User: The target is an ABM domain-containing protein from Nitrospiraceae: MIYAVARMTIPFKKLDEAVEILSSVTQRTRVESGCVGCNVYRDVDSKNAVMIEEIWKNEKDLERHLRSDDYQKVLLVAEMASAPPEIRFYTVLRTTGVETVEKARTAGEEEKNT
The starting antibody Fv, numbered sequentially along each chain, is: VH: EVQLQESGPSLVKPSQTLSLTCSVTGDSITRAFWSWIRKFPGNKLEYMGYILPFGITYYHPSLKSRISITRDTSKNQYYLQLNSVTTEDTATYYCARGSFEYWGQGTSVTVSS VL: DIVLTQSPATLSVTPGDSVSLSCRASQSVEFFLHWYQQKSHESPRLLIKYAKTLESGIPSRFSGSGSGTDFTLSINSVETEDFGMYFCQQFFSRPLTFGGGTKLEIK

Structure prediction before any mutation:
């Protein structure tokens, strides 16, 4: 599983265009084969910052997406940015849920009993 | 204040290679898409291809066997090569930034024996 | 390939008239459509980006509308400097394509 992130700081004058384009791209990306999830986020503390989060089953499906017309639109939005985009790909070895939080809080209770 | 300027021959013989240069000022060619577009007699525009910041290219499928787009980052220039030209390649050639707000003035190329 | 059909091919008007130019796509391009003006012996000039957004420095008498397959460029009260060619261009899908153009000429 691959976790893909693209973070960009977009000049305010272009921000509405950028968000509209990325929203269009994410809607189509969500239905691509191998896409587990695709979302666009805005940073609460940096109103010019936008981030695309994508989750892919494998490298093959991600690479097909990176070659697509839709990812070309992501690169066009990156051209609007005031600085080069921060693009990162993480290989996910394992995924855990809320049980990780519960285990951590239980470990704290064991320390107190000893 | 981004400026693009095309340069190259105005006349090329059939079967030869057309070579054009786009000189860019006011921006770095490593930052954006840099395109070649041509306008045929009769006002038909064709998007030929582009080069990305890291040097990866895209070419129109009809030109893919004959076209090459390259760059020299030290000169802030990018180039068009079109091999095996015919009279049908007679056109005005434009370089443009990929966001489409900046175009060169165009250079007229005639392919004739 | 996405074909863009512009109509009319030629539009003859008197300065002060208001006009609309049509661009129709052979399949949906959503809002990924630009409009350009090109006068004789000049390079294309971006007027409208993403179907409806006016480019900086372009007079407010120009406006764009539409989405999907049907797009319109409107000029409110044509001025003498507006005569020339107008092209639409899609960048929804490669290969990127242009319309055949509309010539705006003085009557």
């Amino acid at each position: 599983m691959i976790y893909a992130v693209a973070r960009m700081t977009i000049p305010f004058k272009k921000l509405d265009e950028a968000v509209e384009i990325l929203s269009s791209v994410t809607q189509r990306t969500r239905v691509e084969s191998g896409c587990v999830g695709c979302n666009v986020y805005r940073d609460v503390d940096s109103k010019n910052a936008v981030m695309i989060e994508e989750i892919w089953k494998n490298e093959k499906d991600l690479e097909r997406h990176l070659r697509s017309d839709d990812y070309q639109k992501v690169l066009l939005v990156a051209e609007m940015a005031s600085a080069p985009p921060e693009i990162r790909f993480y290989t996910v070895l394992r995924t855990t849920g809320v049980e990780t939080v519960e285990k951590a809080r239980t470990a704290g209770e064991e320390e107190k009993n000893t | 204040e981004v400026q693009l300027q095309e340069s190259g021959p105005s006349l090329v013989k059939p079967s030869q290679t057309l070579s054009l240069t786009c000189s860019v000022t006011g921006d770095s060619i490593t930052r954006a898409f840099w395109s070649w577009i041509r306008k045929f007699p009769g006002n038909k525009l064709e998007y030929m291809g582009y080069i990305l910041p890291f040097g990866i290219t895209y070419y129109h499928p009809s030109l893919k066997s004959r076209i090459s787009i390259t760059r020299d980052t030290s000169k802030n220039q990018y180039y068009l090569q079109l091999n095996s030209v015919t009279t049908e390649d007679t056109a005005t050639y434009y370089c443009a930034r990929g966001s489409f707000e900046y175009w060169g003035q165009g250079t007229s190329v005639t392919v004739s024996s | 390939d996405i074909v863009l059909t512009q109509s009319p091919a030629t539009l003859s008007v008197t300065p002060g008239d208001s006009v609309s130019l049509s661009c129709r796509a052979s399949q949906s391009v959503e809002f990924f459509l630009h409009w350009y003006q090109q006068k004789s012996h000049e390079s294309p000039r971006l007027l409208i980006k993403y179907a409806k957004t006016l480019e900086s420095g372009i007079p407010s008498r120009f406006s764009g509308s539409g989405s999907g397959t049907d797009f319109t460029l409107s000029i409110n009260s044509v001025e003498t400097e507006d005569f020339g060619m107008y092209f639409c261009q899609q960048f929804f899908s490669r290969p990127l394509t242009f319309g055949g153009g509309t010539k705006l000429e003085i009557k």

Advisor: All structures and binding outcomes here are computed predictions, not laboratory measurements.

User: The first step combines light p.Glu30Lys, p.Lys49Arg and p.Ser93Tyr. Glu30 hydrogen-bonds to target Ser24 and pairs with target Arg28, Lys49 pairs with target Glu17, and Ser93 hydrogen-bonds to target Asp69. Does predicted complementarity improve?

Advisor: No, predicted binding worsens greatly, and the starting design remains the incumbent. The complex cannot be placed reliably, so the new contacts are unknown. Lys30 might repel target Arg28, or Tyr93 might be too bulky, but neither is tested alone.

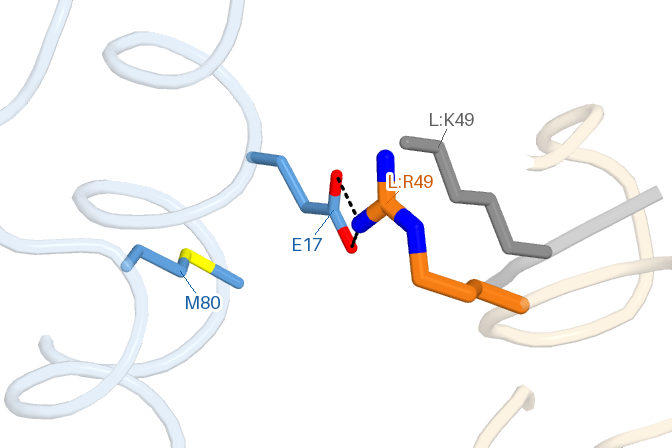
Light p.Lys49Arg near target Glu17 and Met80, with the old side chain gray, the new one orange and target residues blue. Only one of the repeated predictions is pictured each time, with dashes for its possible hydrogen bonds; the text follows the consensus of the predictions, so the two can differ.

User: Heavy Arg97 only grazes target Glu79, and light Thr53 only grazes target Glu17. Would heavy p.Arg97Lys with light p.Thr53Arg leave predicted binding unaffected?

Advisor: No, predicted binding rises, and this pair becomes the incumbent. Lys97 stays marginal, while Arg53 lies against target Glu17 and forms a salt bridge with target Glu20. Heavy Arg31 also gains contact with target Ala83. A long, positive side chain reaching an acidic helix face is the likeliest explanation, though the replacements come together.

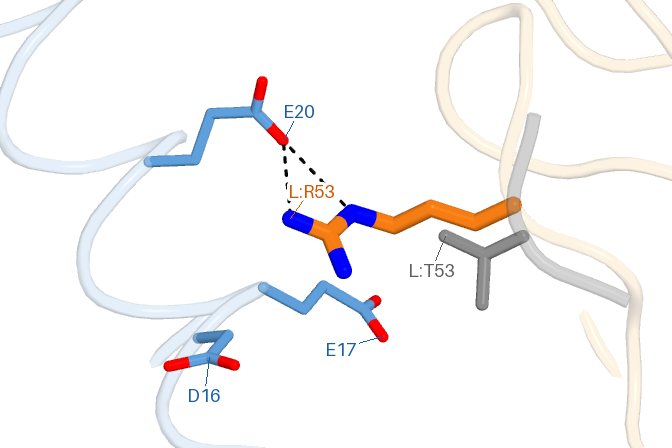
Light p.Thr53Arg near target Asp16, Glu17 and Glu20.

User: Do heavy p.Ile56Val, heavy p.Ser99Ala and light p.Glu55Asp make a better predicted binder? None of the old residues contacts the target consistently in the incumbent.

Advisor: No, it is predicted to be about the same, so the incumbent stays. The new residues also lack stable contacts, although heavy Phe33 picks up target Leu75. Small changes at sites making little contact probably matter little.

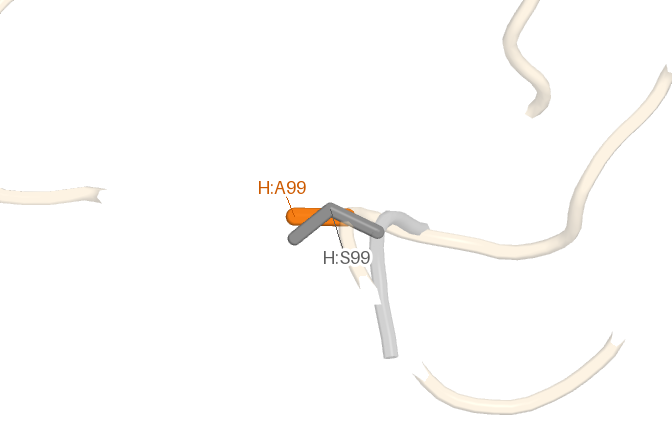
Heavy p.Ser99Ala, with no target residue near enough to draw.

User: Next come light p.Phe32Tyr, p.Arg53Pro and p.Arg94Lys. Phe32 rests against target Ile21, Ser24 and Lys73, and Arg53 against target Glu17 and Glu20. Arg94 pairs with target Asp69 and hydrogen-bonds to the target backbone around Arg67. Would one anticipate lower predicted affinity than the incumbent's?

Advisor: Yes, much weaker binding is predicted, and the set is dropped. Tyr32 keeps its packing and adds a hydrogen bond to target Ser24, and Lys94 preserves arginine's contacts. Pro53 loses touch with the target, and heavy Arg31 leaves target Ala83. Proline may both cost the salt bridge and distort light CDR2, but its share is uncertain.

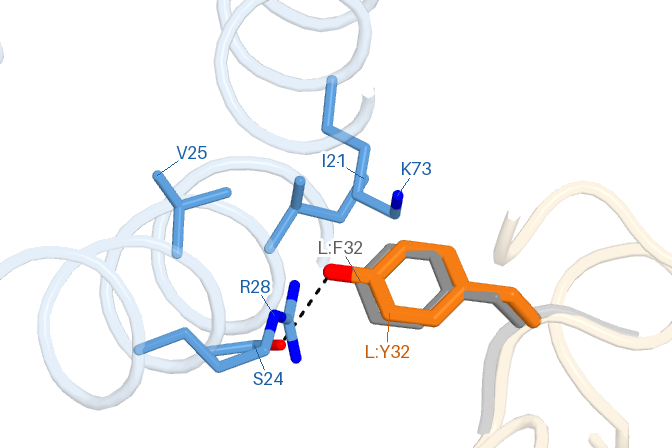
Light p.Phe32Tyr near target Ile21, Ser24, Arg28 and Lys73.

User: Heavy Arg31 touches target Ala83. In light CDR3, Phe91 touches target Leu76, while Phe92 leans on target Arg28 and makes a backbone hydrogen bond to target Lys73. Do heavy p.Arg31Lys, light p.Phe91Tyr and light p.Phe92Leu improve modelled complementarity?

Advisor: No, modelled binding worsens, and the incumbent holds. Lys31 merely brushes target Glu79, Tyr91 retains target Leu76, and Leu92 keeps only the backbone bond. Heavy Phe33 loses target Leu76, and light Ser93 touches target Asp69 without hydrogen bonding. Losing the flat ring against target Arg28 plausibly contributes.

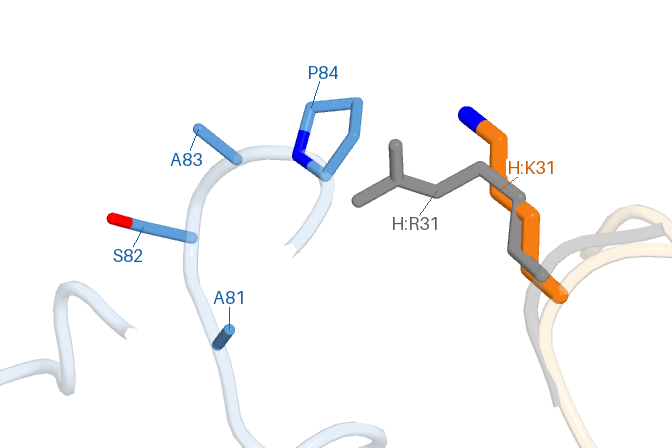
Heavy p.Arg31Lys near target Ala81, Ser82, Ala83 and Pro84.

User: Heavy Leu52 touches target Leu75, and light Arg53 and Arg94 pair with target Glu20 and Asp69 respectively. Would heavy p.Leu52Thr, light p.Arg53Tyr and light p.Arg94Pro leave predicted binding unaffected?

Advisor: No, predicted binding drops, so none is kept. Thr52 disengages. Tyr53 covers target Asp16 and Glu17 and hydrogen-bonds to Glu20, while Pro94 simply rests on target Asp69. Heavy Phe33 gains target Gln72 and Leu75, but several neighboring contacts fade. Neutral residues probably substitute poorly for the salt bridges to this acidic surface.

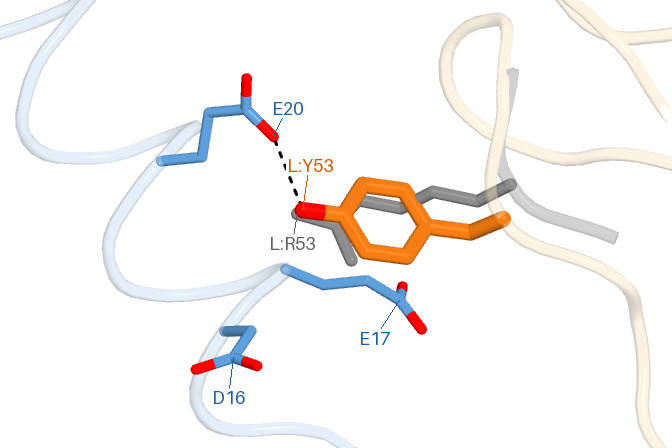
Light p.Arg53Tyr near target Asp16, Glu17 and Glu20.

User: Do heavy p.Tyr50Phe, light p.Phe32Tyr and light p.Arg94Glu make a better predicted binder? Heavy Tyr50 hydrogen-bonds to target Gln72, Phe32 sits against target Ile21, Ser24 and Lys73, and Arg94 engages target Arg67 and Asp69.

Advisor: No, a worse one is predicted, and the incumbent stays. Phe50 still touches target Gln72 but lacks the hydroxyl to bond with it. Tyr32 again bonds to target Ser24. Glu94 turns to target Gln72, keeping its backbone bond to target Asp69 but losing the salt bridge and the Arg67 contact. Charge reversal is a likely cost, though not an isolated one.

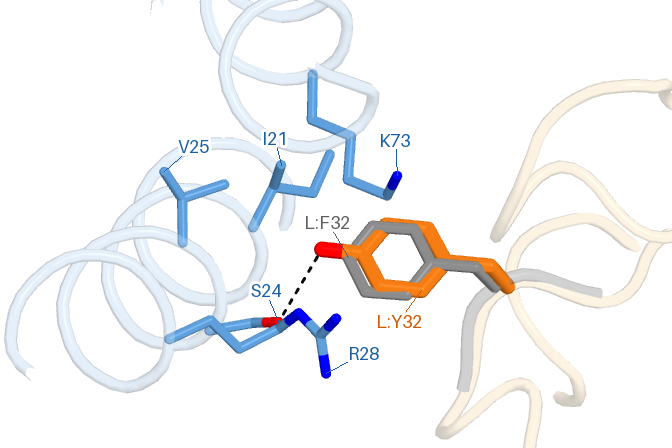
Light p.Phe32Tyr near target Ile21, Ser24, Val25 and Lys73.

User: Heavy Pro53, in CDR2, makes no lasting target contact. Would heavy p.Pro53Gln be expected to bind less well than the incumbent?

Advisor: No, comparable binding is expected, and it is not carried forward. Gln53 makes no lasting contact either, suggesting that this loop can do without proline's rigidity.

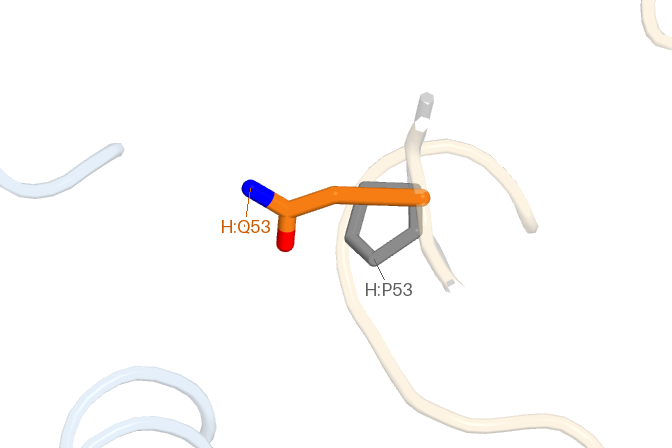
Heavy p.Pro53Gln, with no target residue close enough to show.

User: Light Phe91 sits against target Leu76. Does light p.Phe91Leu improve predicted complementarity?

Advisor: Yes, predicted binding improves, making this the new incumbent. Leu91 itself just skims target Lys73, while heavy Phe33 gains target Gln72 and Leu75 and gives up packing against Glu79. This replacement stands alone, so it earns the credit. Its own contacts do not explain the gain; perhaps a smaller hydrophobic side chain lets its neighbors settle against the helix.

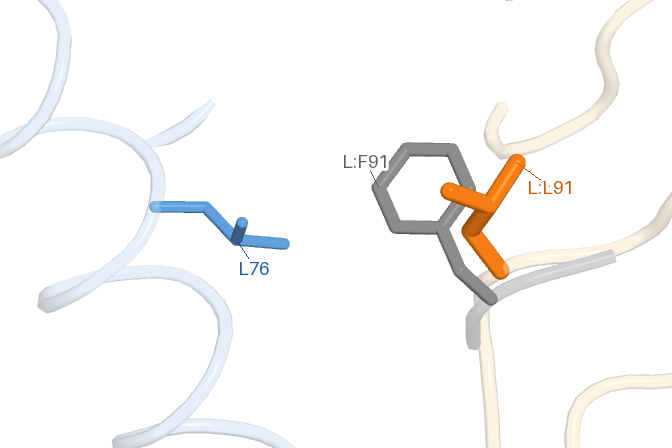
Light p.Phe91Leu beside target Leu76.

User: Light Val29, in CDR1, has no consistent target contact. Would light p.Val29Ile leave predicted binding unaffected?

Advisor: Yes, it is essentially unaffected in the prediction, and Val29 stays. Ile29 also remains clear of the target, so the extra carbon apparently adds nothing to the interface.

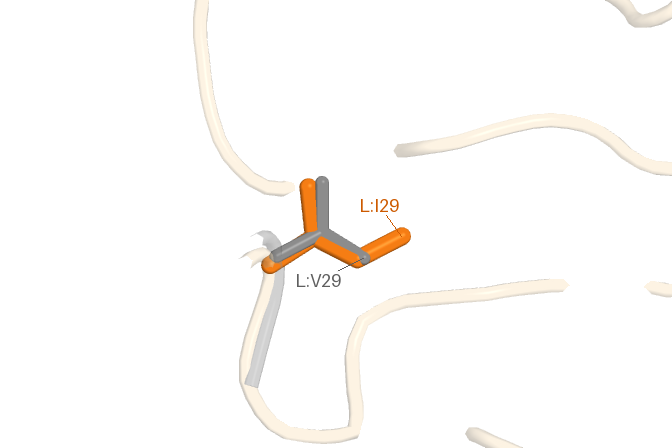
Light p.Val29Ile, with no target residue within drawing range.

User: Do heavy p.Trp34Leu, p.Leu52Asp and p.Phe100Leu make a better predicted binder? In the current incumbent, none of these positions holds a stable target contact.

Advisor: Yes, they are predicted to, and all three enter the incumbent. Leu34 and Leu100 stay off the target, while Asp52 and heavy Pro53 meet target Leu75. Heavy Arg31 trades its bond to the target Ala81 backbone for packing on target Pro84. Heavy Phe33 shifts from target Gln72 back to Glu79, which heavy Ala32 releases. Aspartate is no obvious partner for leucine, so loop repositioning may be responsible, with no single replacement demonstrably the cause.

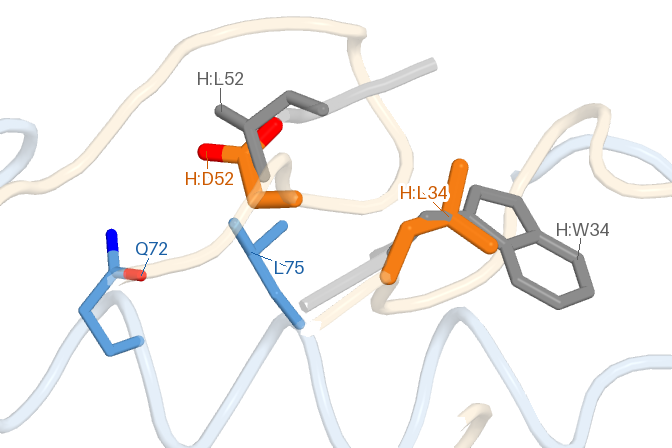
Heavy p.Leu52Asp and p.Trp34Leu, with target Gln72 and Leu75.

User: Heavy Tyr50 bonds to target Gln72, light Tyr50 lies across target Glu17 and Ile21, and light Ser93 bonds to target Asp69. Would one anticipate lower predicted affinity with heavy p.Tyr50Phe, light p.Tyr50Asn and light p.Ser93Asp?

Advisor: Yes, far weaker binding is predicted, and the incumbent stands. Phe50 touches target Gln72 without bonding, Asn50 bonds to target Glu17 but abandons Ile21, and Asp93 puts a negative charge beside target Asp69. Heavy Asp52 and Pro53 also leave target Leu75, although heavy Arg31 finds new bonds to the target backbone. Repulsion and lost aromatic packing probably both contribute.

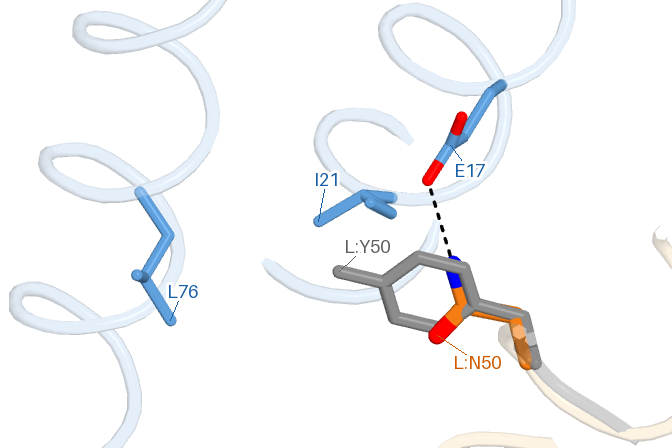
Light p.Tyr50Asn near target Glu17, Ile21 and Leu76.

User: Does light p.Ser93Thr alone, at that hydrogen bond to target Asp69, improve modelled complementarity?

Advisor: No, modelled binding is about unchanged, and serine stays. Thr93 hardly reaches target Asp69, which suggests the hydrogen bond is dispensable.

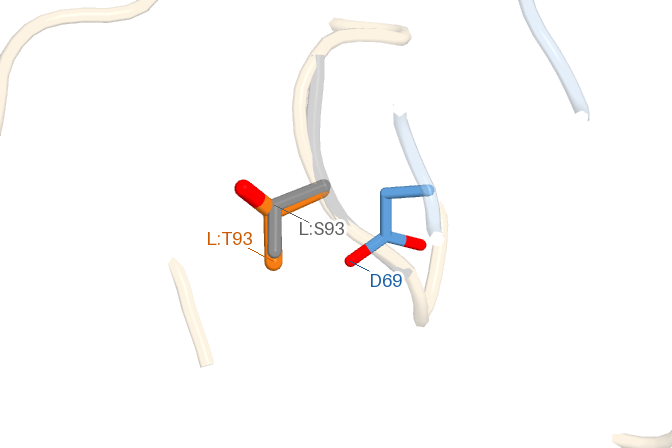
Light p.Ser93Thr beside target Asp69.

User: Would light p.Ser93Asn, replacing the same partner of target Asp69, leave predicted binding unaffected?

Advisor: Yes, essentially no change is predicted, so the incumbent remains. Asn93 rests against target Asp69 without the bond. Its tolerance suggests that any penalty from the similarly sized aspartate comes from charge.

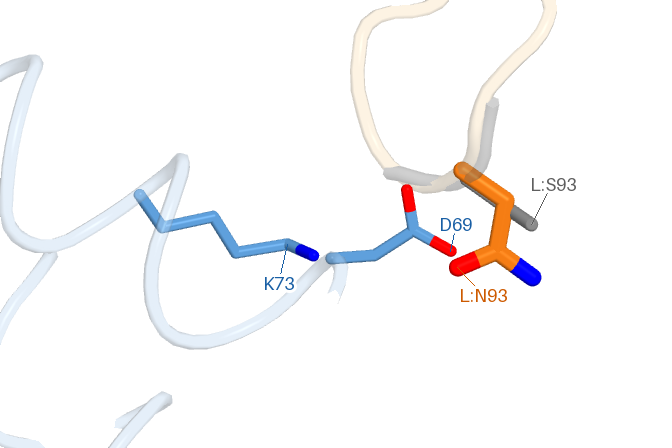
Light p.Ser93Asn near target Asp69 and Lys73.

User: Heavy Phe33 covers target Leu75, Leu76 and Glu79. Light Arg53 engages target Glu17 and Glu20, and light Phe92 lies against target Arg28 and Lys73. Do heavy p.Phe33Ser, light p.Arg53Tyr and light p.Phe92Val make a better predicted binder?

Advisor: No, a much worse one is predicted, and all are discarded. Ser33 hydrogen-bonds to target Glu79 but leaves the leucines. Tyr53 again swaps the salt bridge for a hydrogen bond, and Val92 keeps only its backbone bond to target Lys73. Heavy CDR2 also loses contacts with target Gln72 and Leu75. The scattered new contacts probably cannot replace the surface those rings bury.

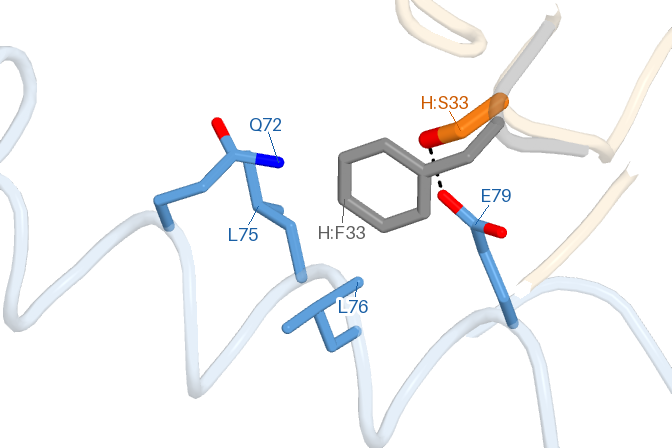
Heavy p.Phe33Ser near target Gln72, Leu75, Leu76 and Glu79.

User: Heavy Arg31 rests on target Pro84. Would heavy p.Arg31Met be expected to bind less well than the incumbent?

Advisor: No, comparable binding is expected, and arginine stays. Met31 rests on target Pro85 instead, and light Arg94 loses its packing against target Asp69. A long side chain apparently suffices at heavy position 31, with or without charge.

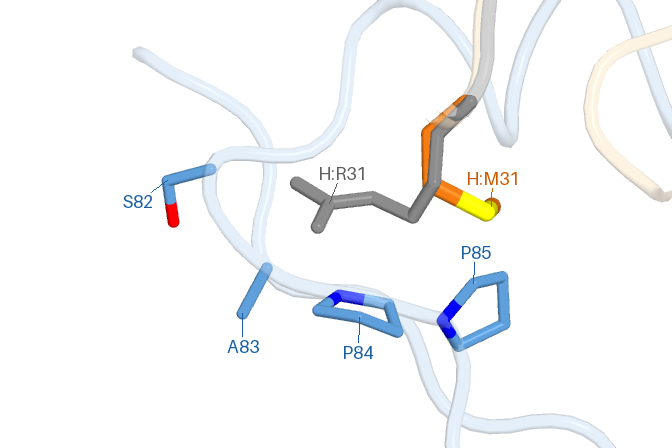
Heavy p.Arg31Met near target Ser82, Ala83, Pro84 and Pro85.

User: Which design is best overall, and what does this target want?

Advisor: The best carries heavy p.Trp34Leu, p.Leu52Asp, p.Arg97Lys and p.Phe100Leu with light p.Thr53Arg and p.Phe91Leu. It is predicted to bind far better than the start, with a confidently modelled interface: VH: EVQLQESGPSLVKPSQTLSLTCSVTGDSITRAFLSWIRKFPGNKLEYMGYIDPFGITYYHPSLKSRISITRDTSKNQYYLQLNSVTTEDTATYYCAKGSLEYWGQGTSVTVSS VL: DIVLTQSPATLSVTPGDSVSLSCRASQSVEFFLHWYQQKSHESPRLLIKYAKRLESGIPSRFSGSGSGTDFTLSINSVETEDFGMYFCQQLFSRPLTFGGGTKLEIK

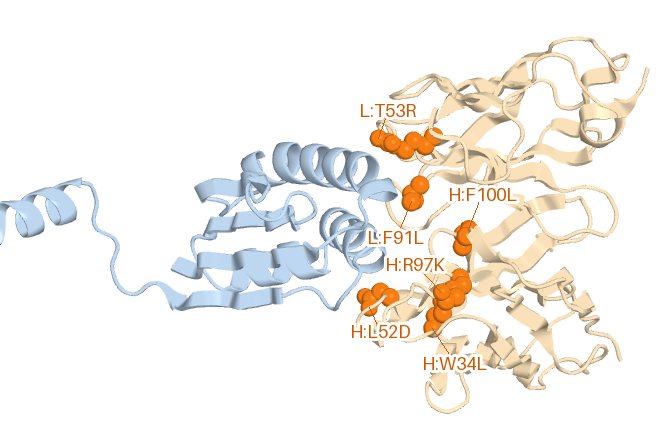
The whole final complex, with the target pale blue, the binder pale orange and side chains that differ from the start as orange spheres.

The predictions favor matched charges around a hydrophobic center. Light Lys49 pairs with target Glu17, light Lys52 and Arg53 with target Glu20, light Arg94 with target Asp69, and light Glu30 with target Arg28.

They also favor aromatic cover for the helices: light Phe31, Phe32 and Tyr50 around target Ile21, light Phe92 against target Arg28 and Lys73, and heavy Phe33 over target Leu75 and Leu76. Heavy Asp52, Pro53 and Phe54 also meet target Leu75, and heavy Tyr50 bonds to target Gln72. At light position 91, leucine is preferred to phenylalanine, and in the final model it touches target Leu76. Light position 93 accepts small, neutral polar residues, and heavy position 31 accepts arginine or methionine.

The predictions argue against placing like charges together, removing salt bridges, or shrinking the rings at heavy 33, light 50 and light 92, even when a new hydrogen bond appears. These cautions come from combined replacements, so each individual cost remains an inference.